# Reading an Antibody Interface on Thioredoxin

A leucine sits immediately before the first cysteine of the target's redox motif, where many thioredoxins carry a tryptophan. The target here is thioredoxin from Paenibacillaceae, and the binder is an antibody Fv with a heavy and a light chain. Structures and outcomes alike are computed, not measured: treat them as plausible predictions that nobody has verified.

Target sequence: MLQEWKKEENDFVALYFYTPLCGTCKVGERMLEVVQVALPEVKIYKVNINLHVEWAHEWKIESVPCLVVVKGGKVVEKRYAMQSVGHLYELLKEKLG

Starting design: VH: DVQLQESGPSLVKPSQTLSLTCSVTGDSIDNDDWSWIRKFPGNRLEYMGYVEDDGEASYNPSLKSRISITRDTSKNQYYLDLNSVTTEDTATYYCANAAFDYWGQGTLVTVSA VL: DIVLTQSPATLSVTPGNSVSLSCRASQSVISFLHWYQQKSHESPRLLIKYASSRESGIPSRFRGRGRGTRFRLSINSVETEDFGMYFCQQTLQAPLTFGGGTKLEIK

Modelled complex:
Amino acid sequence: MLQEWKKEENDFVALYFYTPLCGTCKVGERMLEVVQVALPEVKIYKVNINLHVEWAHEWKIESVPCLVVVKGGKVVEKRYAMQSVGHLYELLKEKLG
Amino acid sequence: DVQLQESGPSLVKPSQTLSLTCSVTGDSIDNDDWSWIRKFPGNRLEYMGYVEDDGEASYNPSLKSRISITRDTSKNQYYLDLNSVTTEDTATYYCANAAFDYWGQGTLVTVSA
Amino acid sequence: DIVLTQSPATLSVTPGNSVSLSCRASQSVISFLHWYQQKSHESPRLLIKYASSRESGIPSRFRGRGRGTRFRLSINSVETEDFGMYFCQQTLQAPLTFGGGTKLEIK
């Protein structure tokens, strides 16, 4: 299970924005759980937008699911299409390196 | 095809607990989150809460002290319990899945002495 | 709570004409606004998600637009099966809330 993000300071973090009432969000979360096992060095968290509206505005999240990658305090990737485990793995590995 | 059907009493007395069942066919309740919504006389809709595929529930704060949403995976059903009802709880109650693309037909519950 | 105000409350139209229904939010919901149709004696039917994305099986005459606090649902060339209630819903902030509805009726 992905843990909820507590807005901790991280040099590199992947944030999965979701709502509880979103079927496609559950599919994307399961994909990222597999990626998390394959890339344990990447910190992947989930964010419930219904409880963190200010972050939806700040990060301009227009729909869920949405994956945001933050590196060095800056957004380096924002994706609404999760596609596959393989695509997510390659994306996060690329941004890490 | 996923189908949802509400069942329960159509008449409940004030101060009692309103208890409804949603029976789900065509998919396992473990594969989605499940909601209760109600429609008052005058066409006002209120979102009541949901239960997740892992059994955890979240409720509208206006109902928090009175509402419980639970599930039974062996029966493929989920439930609404609303305590201490008043005549203001008279409404048509709907069950629905997370995306609101599958709804039950609704059941009218009247709260009257 | 985010209040959604729908207008007009009732809209009378002759089949074949086009209409536009309004939904205004008390604060920004970004694009987290959905539209539902509810015909007499039926359950609600999801039409539009995220302001503008039609659900599968929804005719192209239904179109949504808007962002922030002001949203519209357009129905081009209204058909007889379109009469009924239309509701907007915001899904950004808990608790999730619905608008009061617009009744679309035959003129």

Residues are numbered sequentially along each chain. The distinctive leucine is the target's Leu21. In the starting model, heavy Tyr47, Tyr50, Ala98 and Phe100 rest against it, while heavy Asp33 and Asp53 form salt bridges with the target's Lys26. The light chain covers a neighboring surface. Its Ile30, Ser31 and Phe32 meet the stretch around the target's Glu62, and its Thr91, Leu92 and Gln93 reach the helix bearing Asn50 and Val53. Each round below tests a mutation against the incumbent, the best design up to that point.

## 1. Light L92N

Q: Light Leu92 lies in CDR-L3. How does the model judge L92N, which swaps a nonpolar side chain for a polar amide?

A: Predicted binding is greatly reduced, and the incumbent stays. Leu92 makes a hydrogen bond from its backbone to the target's Asn50 and rests its side chain on Val53. With asparagine the model cannot settle on a reliable placement, so no new contacts can be read. A plausible reason is that a polar amide is a poor partner for nonpolar Val53.

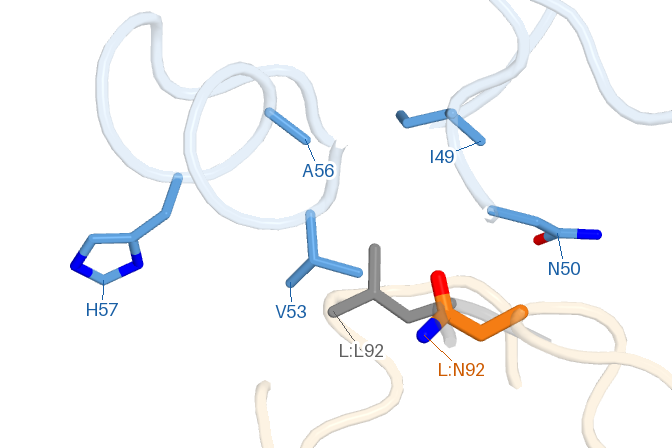
Close-up of light L92N, with the old side chain in gray, the new one in orange and target residues including Asn50 and Val53 in blue. Throughout, dashed lines are the polar contacts of just the one model drawn; a bond that most other predictions lack is treated as absent in the text.

## 2. Light L92E

Q: At the same CDR-L3 position, what does the calculation make of L92E, which introduces a negative charge?

A: It strongly disfavors the mutation, and the incumbent is kept. Leucine's contacts are again the backbone hydrogen bond to the target's Asn50 and the side-chain packing against Val53. The glutamate version has no trustworthy modelled placement, so its contacts remain unknown. The charge probably suits the nonpolar surface of Val53 badly.

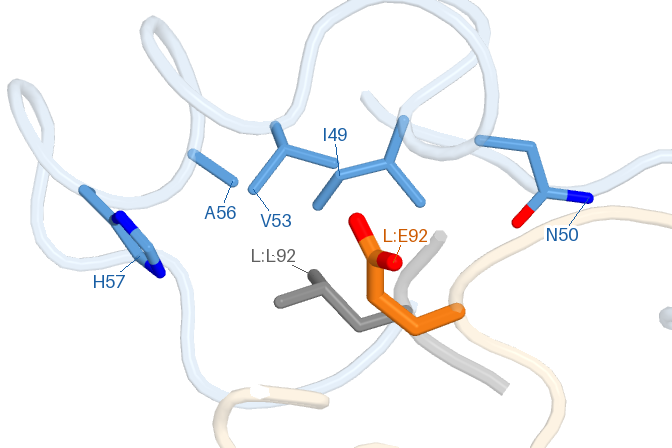
Close-up of light L92E, with the target's Asn50, Val53 and nearby residues drawn.

## 3. Light L92S

Q: Serine is small and polar. Does light L92S bind better or worse than leucine, by the model?

A: Much worse, by prediction; leucine remains in the incumbent. What is at stake is the same pair of contacts, to the target's Asn50 and Val53. Once more the model gives no dependable arrangement for the variant. Serine offers little nonpolar surface to cover Val53, which may contribute to the result.

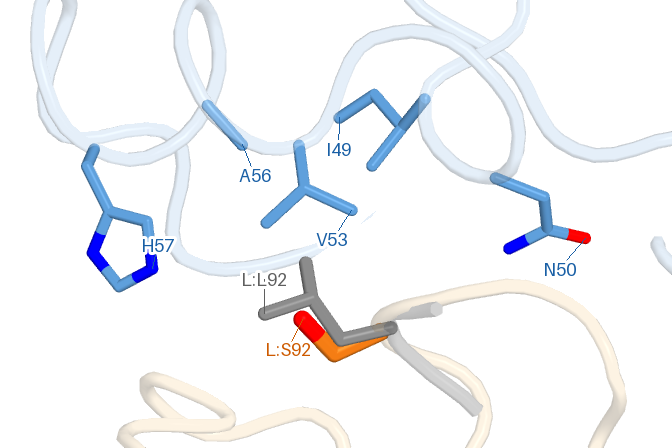
Close-up of light L92S laid onto the earlier design's pose, with the target's Asn50, Val53 and nearby residues drawn.

## 4. Heavy D33T

Q: Heavy Asp33 sits in CDR-H1. What follows from D33T, which trades a negative charge for a small, uncharged side chain with a hydroxyl?

A: The mutant is predicted to bind better, and it becomes the new incumbent. Asp33 formed a salt bridge with the target's Lys26. Thr33 gives that up, but its side chain hydrogen-bonds to the backbone of the target's Pro20 and packs against Pro20 and Leu21. Heavy Glu52 also comes to rest on Pro20. The likely lesson is that a small, uncharged polar residue suits this mixed surface of backbone and nonpolar side chains better than a charge does.

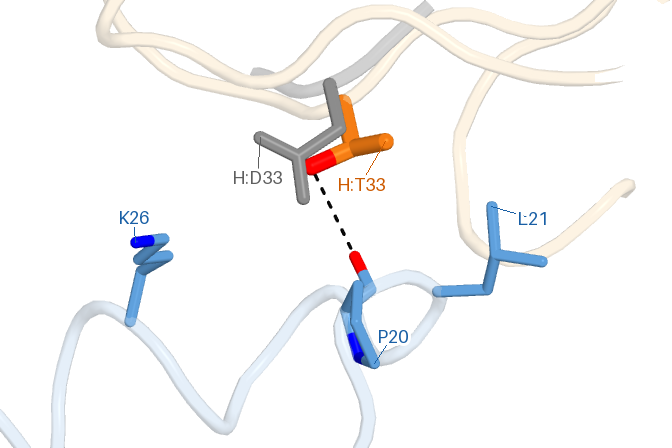
Close-up of heavy D33T, with the target's Pro20, Leu21 and Lys26 drawn.

## 5. Light L92Y

Q: Light L92Y places a large aromatic ring with a hydroxyl in CDR-L3. Is the result more or less likely to bind?

A: Far less likely, by the model, so the incumbent does not change. Locally, little seems wrong: Tyr92 keeps the backbone hydrogen bond to the target's Asn50, still packs on Val53 and adds Ala56. The losses are on the heavy chain. Thr33 loses its hydrogen bond to the backbone of Pro20, and both Tyr47 and Tyr50 come off Leu21. Tyr50 instead bonds to the target's Asn48, Asp54 packs on Met1, and Glu52 lies near Glu4, a like charge. The larger side chain may be displacing the heavy chain from its preferred site.

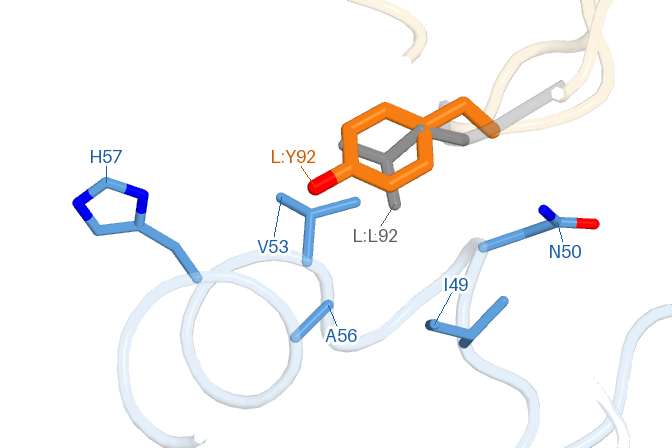
Close-up of light L92Y, with the target's Asn50, Val53, Ala56 and nearby residues drawn.

## 6. Heavy F100L

Q: In CDR-H3, F100L replaces an aromatic side chain with a smaller nonpolar one. How does predicted binding respond?

A: It is essentially unchanged, and the incumbent keeps its phenylalanine. In the current model Phe100 has only a slight contact with the target's Leu21, and Leu100 has no lasting contact with the target at all. With so little interaction to lose, a neutral result is reasonable.

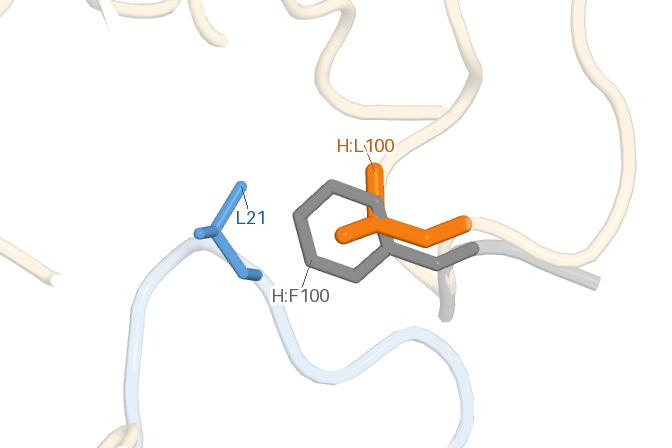
Close-up of heavy F100L, with the target's Leu21 drawn.

## 7. Light L92F

Q: Light L92F introduces an aromatic ring without a hydroxyl. Is it favored by the calculation?

A: No, it is disfavored, and Leu92 stays in the incumbent. Phe92 retains the backbone hydrogen bond to the target's Asn50 and touches more residues than leucine does: Ile49, Val53, Ala56 and His57. Heavy Thr33 also gains a hydrogen bond to Lys26. These contacts do not explain the decline. The ring's size may be a poor fit here, but that is only a guess.

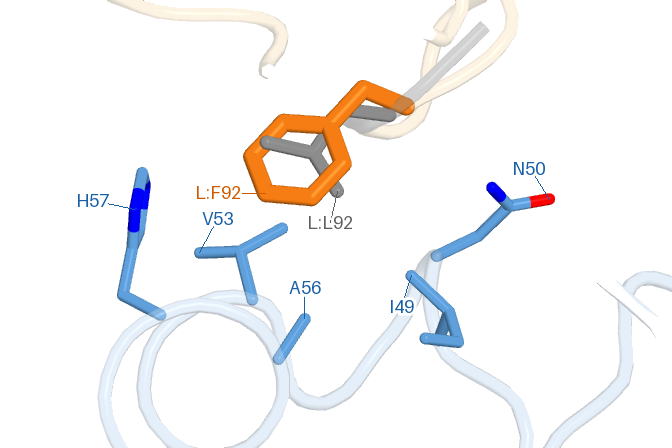
Close-up of light L92F, with the target's Ile49, Val53, Ala56, His57 and Asn50 drawn.

## 8. Heavy T33S

Q: Heavy T33S, in CDR-H1, keeps a hydroxyl but removes a methyl group. What is the predicted effect?

A: Predicted binding stays about level, so threonine remains in the incumbent. Ser33 preserves the side-chain hydrogen bond to the backbone of the target's Pro20. It loses the packing against Pro20 and Leu21, and heavy Glu52 no longer rests on Pro20. The hydroxyl's bond therefore seems to matter more than the methyl's packing.

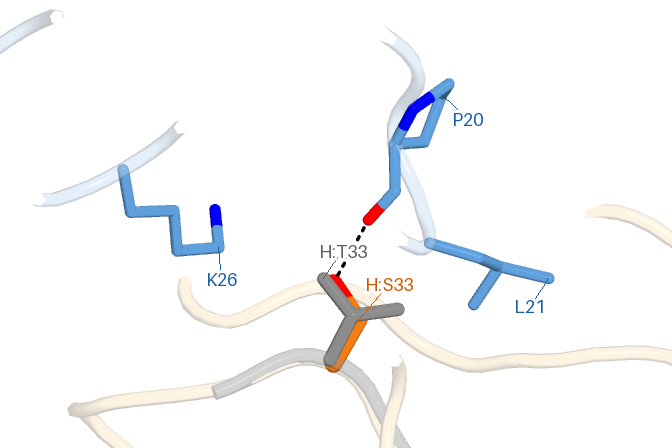
Close-up of heavy T33S, with the target's Pro20, Leu21 and Lys26 drawn.

## 9. Light A94L

Q: Light Ala94 is near the end of CDR-L3. What does A94L, a larger nonpolar side chain, do?

A: It is predicted to strengthen binding, and the mutant becomes the incumbent. Ala94 made only a glancing contact with the target's Asn50, whereas Leu94 packs firmly against it. Heavy Tyr47 loses its packing on Leu21 in exchange. Leucine's extra size probably lets it cover more of Asn50, enough to outweigh that loss.

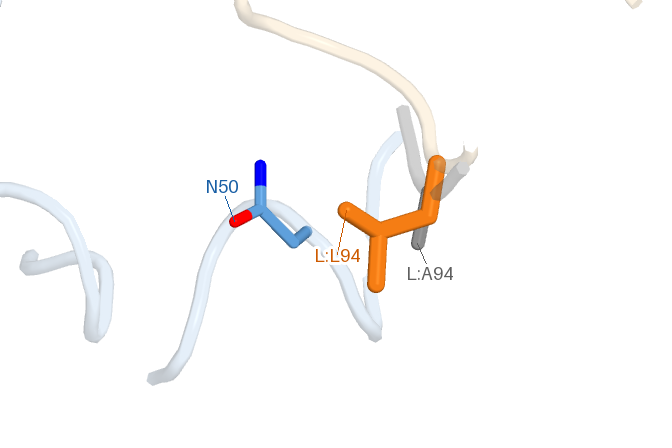
Close-up of light A94L, with the target's Asn50 drawn.

## 10. Light L94H

Q: Light L94H puts a polar aromatic ring at this position. Does it improve on leucine?

A: The model predicts weaker binding, and Leu94 is retained. His94 makes just a faint contact with the target's Asn50, where leucine packed well. Heavy Tyr47 regains its packing on Leu21, yet the overall result is still worse. A flexible nonpolar side chain appears to serve better here than a polar ring.

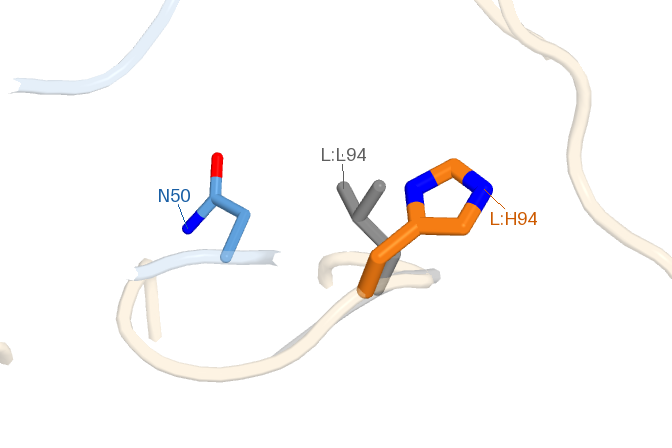
Close-up of light L94H, with the target's Asn50 drawn.

## 11. Light S31Y

Q: Light Ser31 belongs to CDR-L1. How does S31Y, a much bulkier side chain, fare?

A: Its predicted binding is reduced, and the incumbent holds. Ser31 both hydrogen-bonds to the target's Glu62 and packs on it. Tyr31 keeps only the packing, and light Arg67 loses its salt bridge with Glu62. Losing polar and charged partners for an acidic residue is a likely cause.

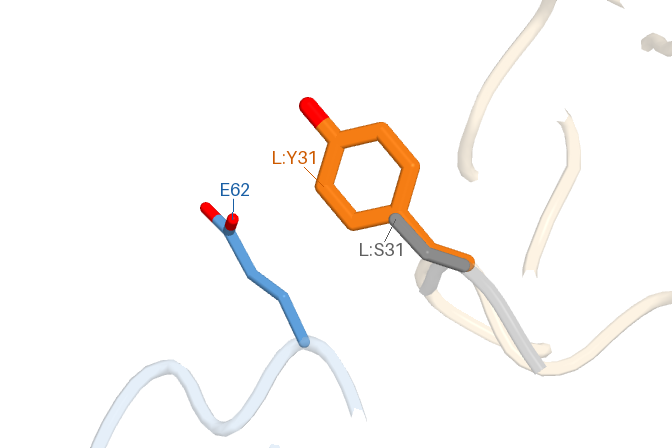
Close-up of light S31Y, with the target's Glu62 drawn.

## 12. Heavy A99G

Q: In CDR-H3, heavy A99G removes a single methyl group. What does the model predict?

A: Better binding, making this the new incumbent. Ala99 only grazed the target's Leu21 and Gly23. Gly99 forms a backbone-to-backbone hydrogen bond with Leu21, and neighboring heavy Phe100 now packs on that same leucine. Having no side chain may allow the closer backbone approach.

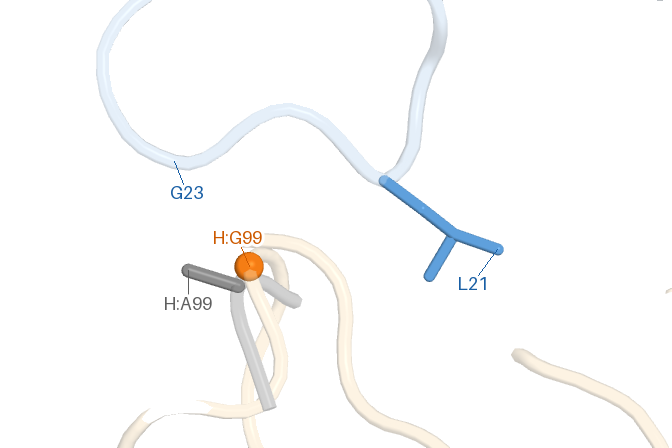
Close-up of heavy A99G, with the target's Leu21 and Gly23 drawn.

## 13. Heavy E52M

Q: Heavy E52M, in CDR-H2, exchanges a charged side chain for a nonpolar one. Which does the calculation prefer?

A: Neither: predicted binding is about the same, and Glu52 stays in the incumbent. Both side chains pack on the target's Pro20. The charge itself seems to contribute little here.

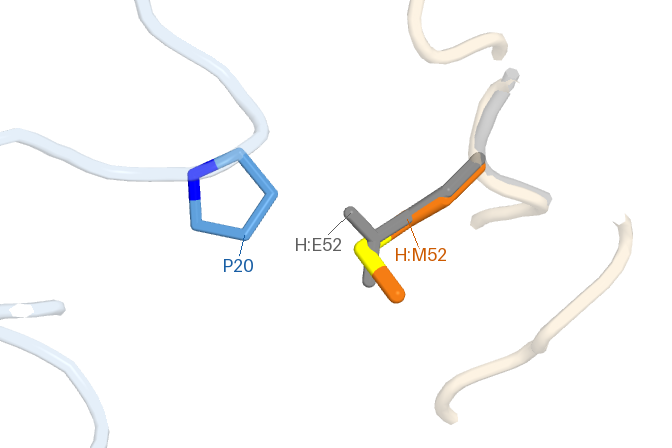
Close-up of heavy E52M, with the target's Pro20 drawn.

## 14. Light S31P

Q: Light S31P replaces the CDR-L1 serine with a residue that has no hydroxyl. What is the outcome?

A: The mutant is predicted to bind worse, so serine is kept in the incumbent. Pro31 still packs on the target's Glu62 but loses the hydrogen bond to it. That missing polar contact is the probable reason.

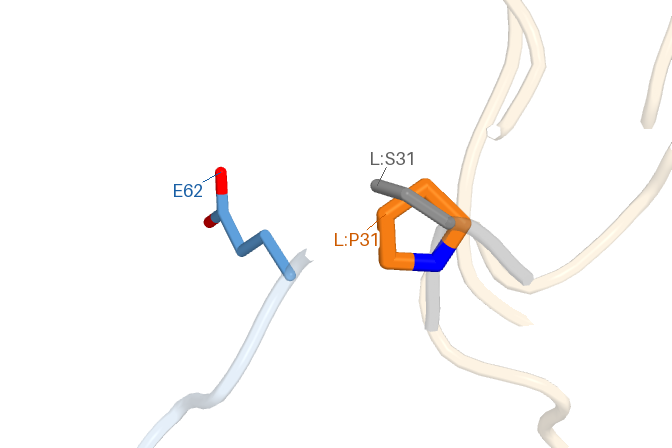
Close-up of light S31P, with the target's Glu62 drawn.

## 15. Heavy N31K

Q: Heavy N31K adds a positive charge in CDR-H1. Does the model see a difference?

A: Hardly any; predicted binding is unchanged, and Asn31 remains. Asparagine lightly touches the target's Arg30, and Lys31 lightly touches both Arg30 and Lys26. Since all three are positively charged, there is no obvious attraction to gain.

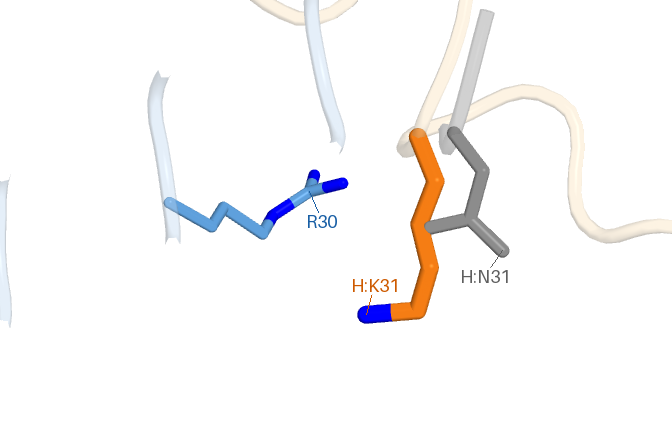
Close-up of heavy N31K, with the target's Arg30 drawn.

## The final design and what this target wants

The overall best is the incumbent from round 12, carrying heavy D33T, light A94L and heavy A99G. Together they are predicted to bind far better than the start.

Final design: VH: DVQLQESGPSLVKPSQTLSLTCSVTGDSIDNDTWSWIRKFPGNRLEYMGYVEDDGEASYNPSLKSRISITRDTSKNQYYLDLNSVTTEDTATYYCANAGFDYWGQGTLVTVSA VL: DIVLTQSPATLSVTPGNSVSLSCRASQSVISFLHWYQQKSHESPRLLIKYASSRESGIPSRFRGRGRGTRFRLSINSVETEDFGMYFCQQTLQLPLTFGGGTKLEIK

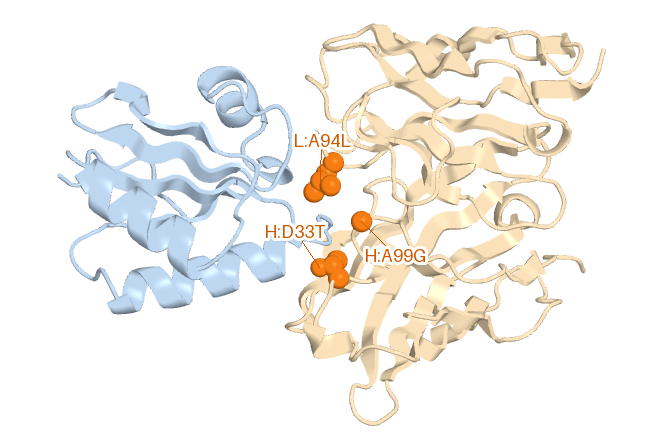
The whole final complex, with the target in pale blue, the binder in pale orange and the side chains that differ from the start shown as orange spheres.

The predictions favor a heavy chain that fits closely around the target's Pro20 and Leu21. Position 33 wants a small, uncharged side chain with a hydroxyl; threonine and serine come out alike. Position 99 favors glycine over alanine, the only two residues compared there. Heavy Tyr50, Ala98 and Phe100 also meet Leu21, though leucine at position 100 was neutral before glycine arrived and was not retested. Heavy Asp53 keeps a salt bridge with Lys26, so one acidic partner remains.

On the light chain, position 92 favors leucine: polar, charged and aromatic replacements are all predicted to weaken binding, even when contacts near Val53 survive or increase. Position 94 favors leucine against Asn50, over both alanine and histidine. Position 31 favors serine, whose hydrogen bond to Glu62 is missing from both poorer variants, while light Arg67 supplies a matching positive charge.

What to avoid, then, is polarity or aromatic bulk at light 92, and loss of the polar contact at light 31. Heavy 31 and 52 look tolerant of the one change tried at each. A longer list of contacts is no guarantee of a better prediction, as light L92F shows.